Side-chain replacements in a nanobody designed against ribonuclease VapC

The target is ribonuclease VapC: MNYLLDTNVVSELRKPARRADKAVRSWIAARAPADLYLSAITLLEIELGIARLSRRDGTQSDRLRSWLENDLLDVFNGRILPVDVPVARHAGRLHVPDPRPERDALIAATATAHHMTVVTRNAADFEPMQVSVTNPWL

The starting nanobody, numbered sequentially along its chain, is: QVQLQESGGGLVEAGGSLRLSCLGSGLYSYIYRNGWFRQAPGKEREFVASISDVRGRTNYADSVKGRFTISRDNAKNTVYLQMSSLKPEDTAVYYCAGKHLLFDIVWGQGTQVTVSS

All structures and binding effects described here are model predictions, not experimental findings.

The first mutant combines R55N in CDR2 with K99N in CDR3, where the original residues form salt bridges with the target's D74 and D71, respectively. When these replacements are introduced, the predicted complex is much weaker. No reliable pose emerges, but losing two positive charges opposite two aspartates is a plausible cause.

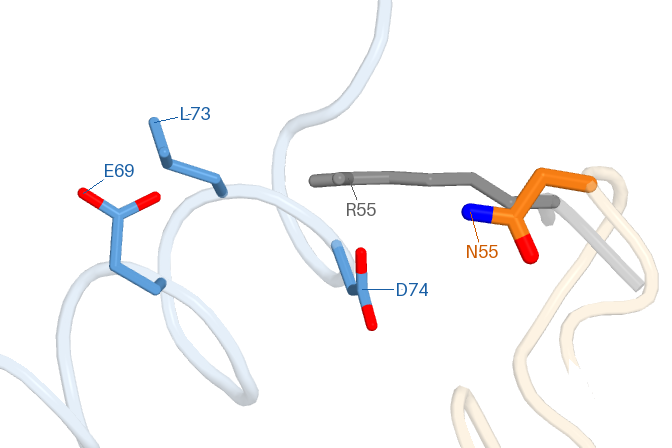
R55N near target E69, L73 and D74, with the mutant laid onto the earlier pose (old side chain gray, new one orange, target residues blue). Only one of the repeated predictions is pictured each time, with dashes for its possible hydrogen bonds; the text counts only contacts that most of the models share.

The next mutant carries Y30F in CDR1 and F103Y and D104T in CDR3. On the target, Y30 rests against P33, F103 lies among L13, W67, D71, L72 and V75, and D104 pairs with R25. Under these replacements, predicted affinity falls. F30 adds contact with target I28, but Y103 only grazes R25 and T104 loses the salt bridge. The largely nonpolar site that held F103 may accommodate a hydroxyl poorly.

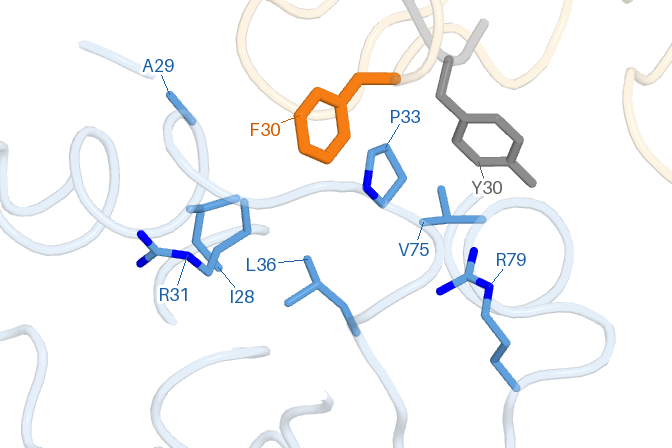
Y30F with nearby target residues, including I28 and P33.

R33Y in CDR1 is tested with L101Y and F103R in CDR3. R33 bonds to the target's N70 backbone and D71, L101 contacts its I28, P33 and L36, and F103 occupies the nonpolar site. This variant is predicted to bind far worse. Its pose is uncertain, although placing a charge among hydrophobic residues could be costly.

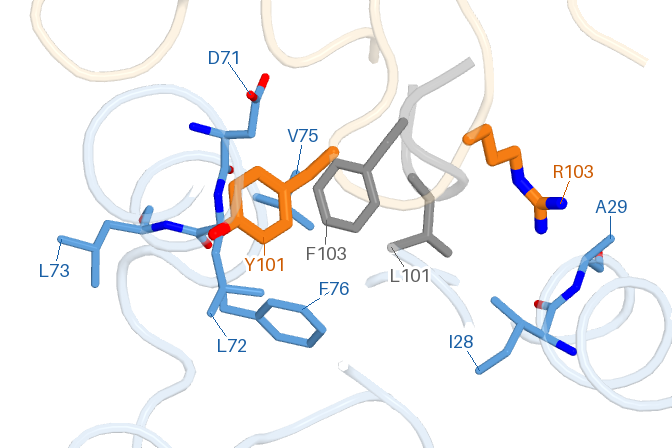
L101Y and F103R near target I28, L72 and V75, with the mutant laid onto the earlier pose.

Y30M and R55V replace the ring beside target P33 and the arginine paired with target D74. The computed affinity is lower. M30 only brushes the target's A29 and P33, and V55 makes no lasting contact, so poorer packing and the missing charge may both contribute.

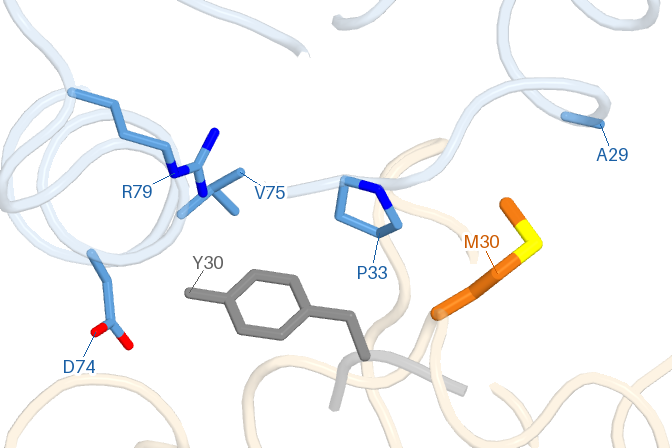
Y30M with target residues including A29 and P33.

D53L and V54S in CDR2 are combined with L101I. D53 has no stable target contact, V54 touches the target's N77, and L101 meets its I28, P33 and L36. The predicted consequence is greatly strengthened binding, and this mutant becomes the best design so far. S54 stays against N77 and adds a hydrogen bond to the target's D74 backbone, while I101 packs against P33 and V75. The binder's R55 and R57 now bond to the target's E69 backbone, although R33 loses its bonds to N70 and D71. L53 makes no steady contact, but removing a negative charge near this acidic helix may help CDR2 settle. No single replacement can be credited.

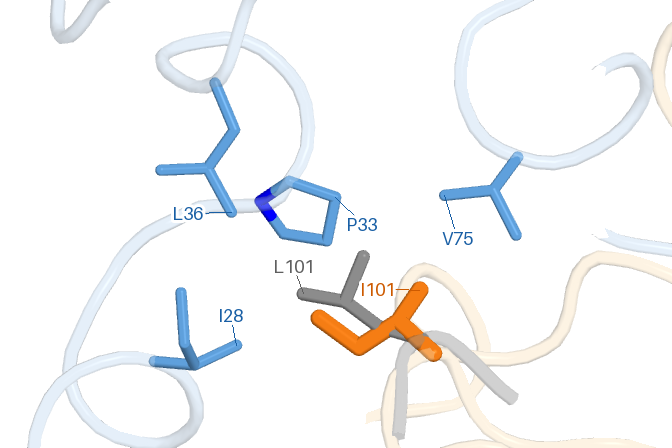
L101I with target I28, P33, L36 and V75.

On this new background, Y32R in CDR1 accompanies F103Y. Y32 hydrogen-bonds to target D71 and lies against D71, D74 and V75, while F103 remains in the nonpolar site. This form is expected to grip the target far less tightly. No dependable pose is found. Arginine might complement the aspartates, but may not reproduce the packing of a flat ring.

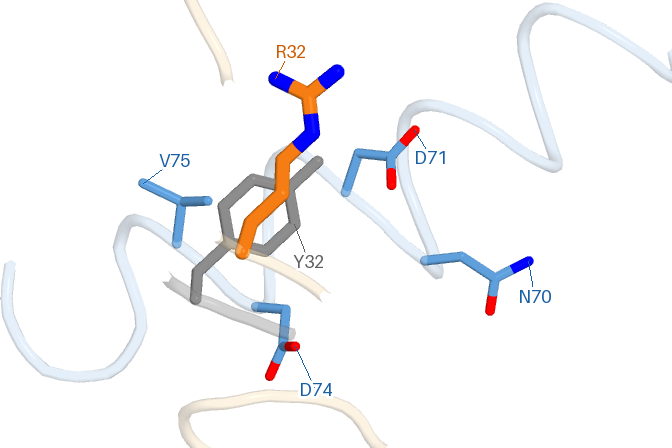
Y32R with target N70, D71, D74 and V75.

R55N is next paired with D104W. R55 now engages the target's E69 backbone, L73, D74 and N77, and D104 pairs with its R25. With both replaced, the modelled complex is about as tight as before, and neither change is kept. N55 hydrogen-bonds to D74, while W104 finds no steady partner. The pose shifts, with binder Y32 exchanging target D71 for the V75 backbone, which may offset the two lost salt bridges.

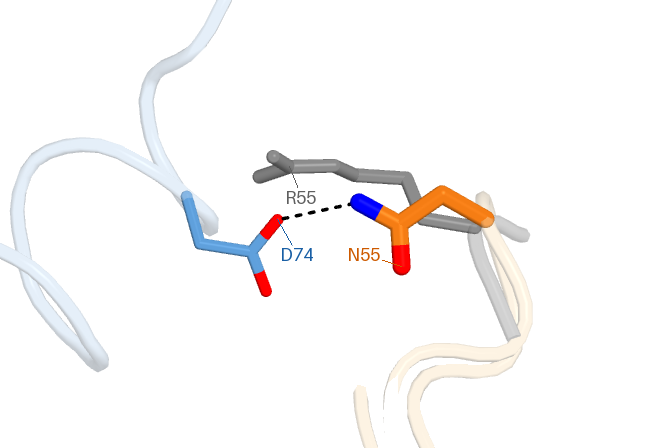
R55N and target D74, with the earlier binder laid onto the new pose.

Another mutant combines Y30F, N59G in CDR2, and F103Y. On the target, Y30 bonds to the A29 and R31 backbone and touches P33, N59 grazes N70, and F103 sits against L13, W67, D71 and V75. Predicted affinity moves downward. F30 keeps the P33 contact but lacks the hydroxyl for those bonds, G59 has no steady contact, and Y103 again only skims R25. Binder D104 also loses its salt bridge, suggesting that CDR3 is disturbed.

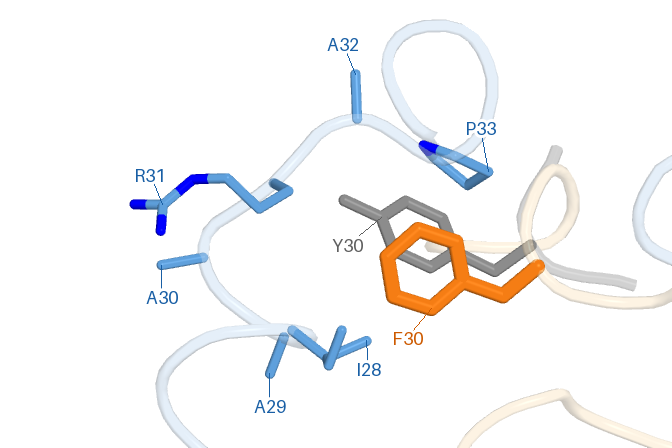
Y30F with the target segment from I28 to P33.

S52T and S54R alter two CDR2 serines that bond to target D74, the latter through the target's backbone. The variant is predicted to bind worse. T52 hardly reaches D74, and R54 bonds to the target's N77 backbone but approaches the like charge of its R79. Repulsion and added bulk may displace the loop, since binder R55 also lets go of E69 and L73.

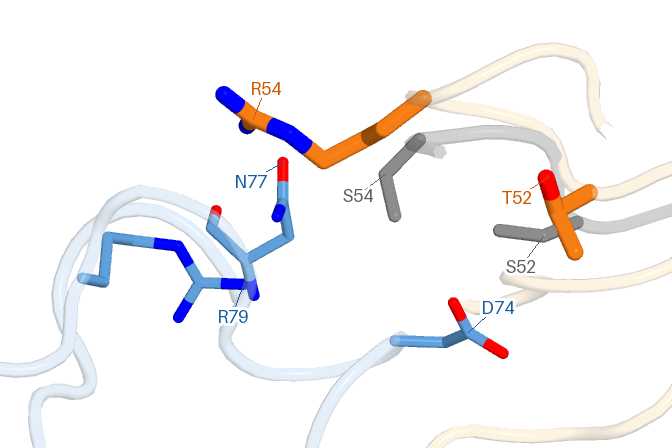
S54R and S52T with target D74, N77 and R79.

S52Y is combined with L102W and F103L in CDR3. S52 bonds to target D74, L102 packs against target R25 and I28 with a backbone hydrogen bond to R25, and F103 fills the nonpolar site. The modelled affinity shows a large drop. Two much larger side chains may crowd the interface, but there is no trustworthy pose to confirm this.

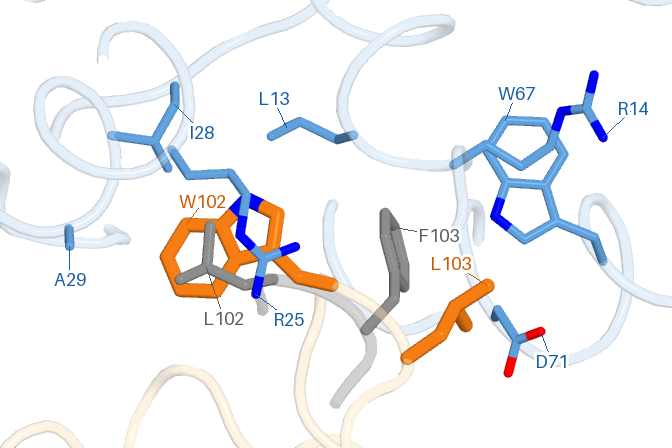
L102W and F103L with target residues including L13, R25, I28 and W67.

Y30R and F103G replace the tyrosine bonded to the target's A29 and R31 backbone and the ring against its L13, W67, D71 and V75. The computed result is stronger binding, making this the best design so far. R30 preserves both backbone bonds and the contact with target P33. G103 makes no steady contact, while binder L102 gains target A29. The phenyl ring is thus dispensable despite its extensive packing, perhaps because glycine lets CDR3 adopt a more favorable shape.

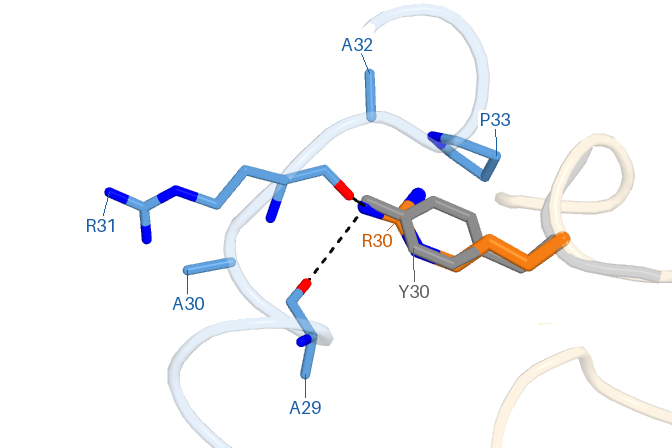
Y30R with the target segment from A29 to P33.

R33S and I101F then replace an arginine currently paired with target D74 and the isoleucine against target P33 and V75. This form is predicted to hold the target about as tightly, and is not carried forward. S33 loses the salt bridge, whereas F101 keeps both contacts and adds target I28. The effects may cancel, or both may be small.

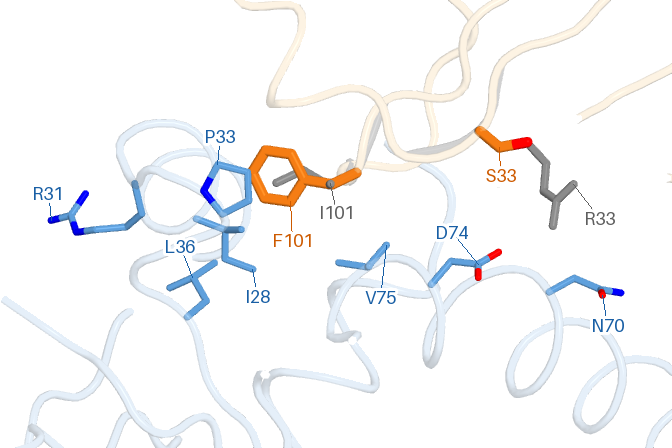
I101F and R33S with target residues including I28, P33, D74 and V75.

R30Y restores the original tyrosine, alongside N34V in CDR1. R30 bonds to the target's A29 and R31 backbone and touches P33, while N34 has no stable target contact. When both are introduced, the predicted complex is tighter, and the mutant becomes the best design so far. Y30 retains those interactions and adds packing against A29, and binder S52 now packs against target D74. V34 makes no steady contact, so any contribution from it is presumably indirect.

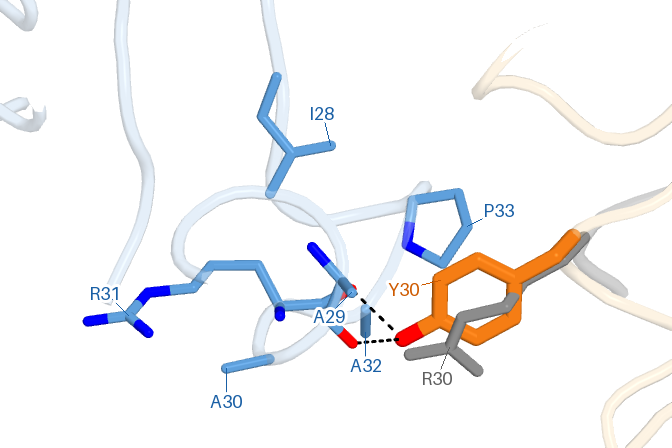
R30Y with the target segment from I28 to P33.

S52L and L102F replace the serine bonded to target D74 and the leucine against target R25, I28 and A29. Expected affinity falls sharply. F102 adds target L13 but loses the backbone bond to R25, and L52 touches D74 without bonding to it. Binder S54 and R57 also lose their hydrogen bonds, so extra nonpolar contact seems a poor exchange for this polar network.

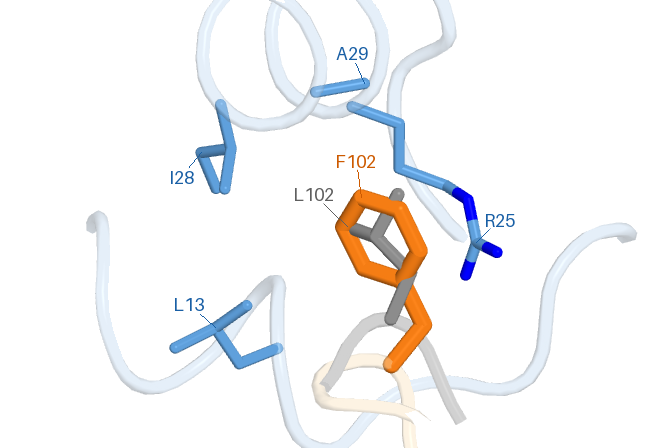
L102F with target L13, R25, I28 and A29.

Y30Q and S52Y change the ring against target A29 and P33 and, again, the serine at target D74. This variant is expected to bind worse. Q30 keeps both backbone bonds but loses the A29 packing. Y52 bonds to the target's N70 backbone instead of D74, and binder S54 trades the D74 backbone for N77. The larger residue at position 52 may push CDR2 out of place.

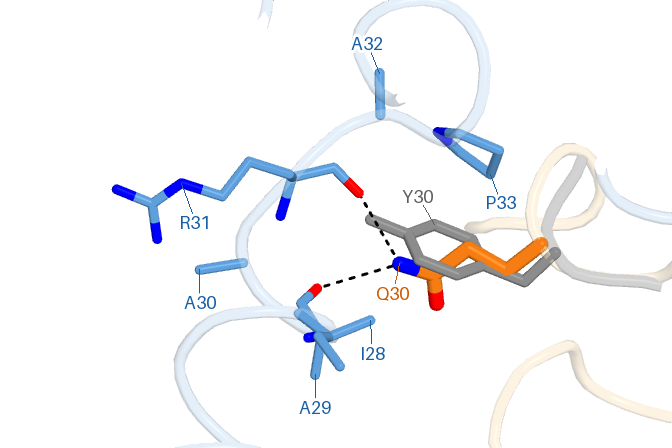
Y30Q with the target segment from I28 to P33.

R55N and K99Y remove the side chains that form salt bridges with target D74 and D71. The computed affinity declines steeply. N55 only grazes the target's D74 and N77, and Y99 has no lasting contact. Because R55N was tolerated alongside D104W, losing K99 may be the larger cost, although the backgrounds and poses differ.

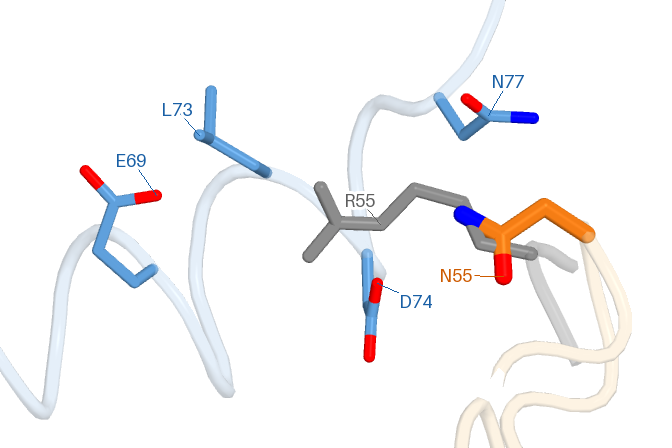
R55N with target E69, L73, D74 and N77.

S54T, R55N and L102E are tested together. S54 and R55 hold the target around E69, D74 and N77, and L102 lies against its R25, I28 and A29. The predicted consequence is greatly weakened binding. No convincing pose is obtained. Glutamate could in principle pair with R25, but probably suits the nonpolar I28 and A29 poorly.

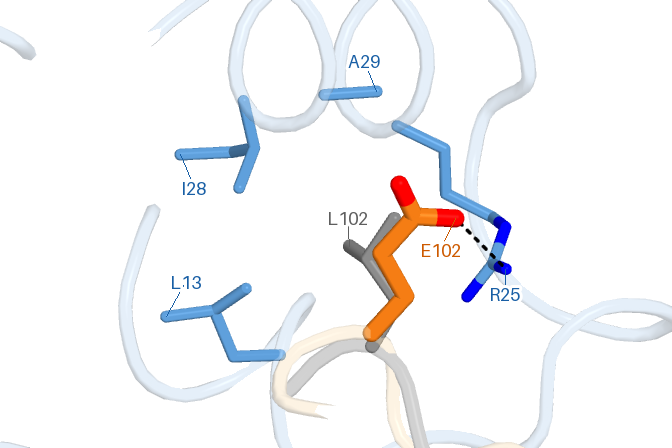
L102E with target L13, R25, I28 and A29.

The best design overall carries N34V, D53L, V54S, L101I and F103G. It is predicted to bind far better than the starting nanobody, with a confidently modelled interface.

Its sequence is: QVQLQESGGGLVEAGGSLRLSCLGSGLYSYIYRVGWFRQAPGKEREFVASISLSRGRTNYADSVKGRFTISRDNAKNTVYLQMSSLKPEDTAVYYCAGKHILGDIVWGQGTQVTVSS

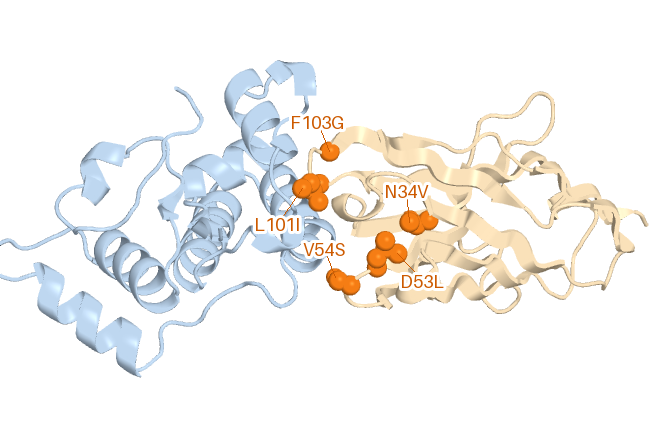
The final complex, with the target in pale blue, the binder in pale orange and side chains that differ from the start as orange spheres.

The predictions favor a binder that meets the target's acidic helix, from E69 to D74, with positive charges and hydrogen-bond donors. Binder K99, R33 and Y32 engage D71, R55 pairs with D74, and R57 bonds to E69 and N70. Small serines at positions 52 and 54 suit D74 and its backbone. Every mutant that enlarges either serine or replaces K99 fares worse, whereas R33, R55 and D104, the partner of target R25, can each be lost in some combination.

On the neighboring surface, the predictions favor nonpolar packing by binder I101 against target P33 and V75, and by L102 against R25, I28 and A29. Position 30 suits a side chain that both packs and donates hydrogen bonds to the target backbone, as tyrosine does, and glycine suffices at position 103. The changes to avoid are bulk at 52, a positive charge at 54 near target R79, aromatic or acidic residues at 102, and tyrosine or arginine at 103. Since every mutant combines replacements, these preferences remain inferences from the series as a whole.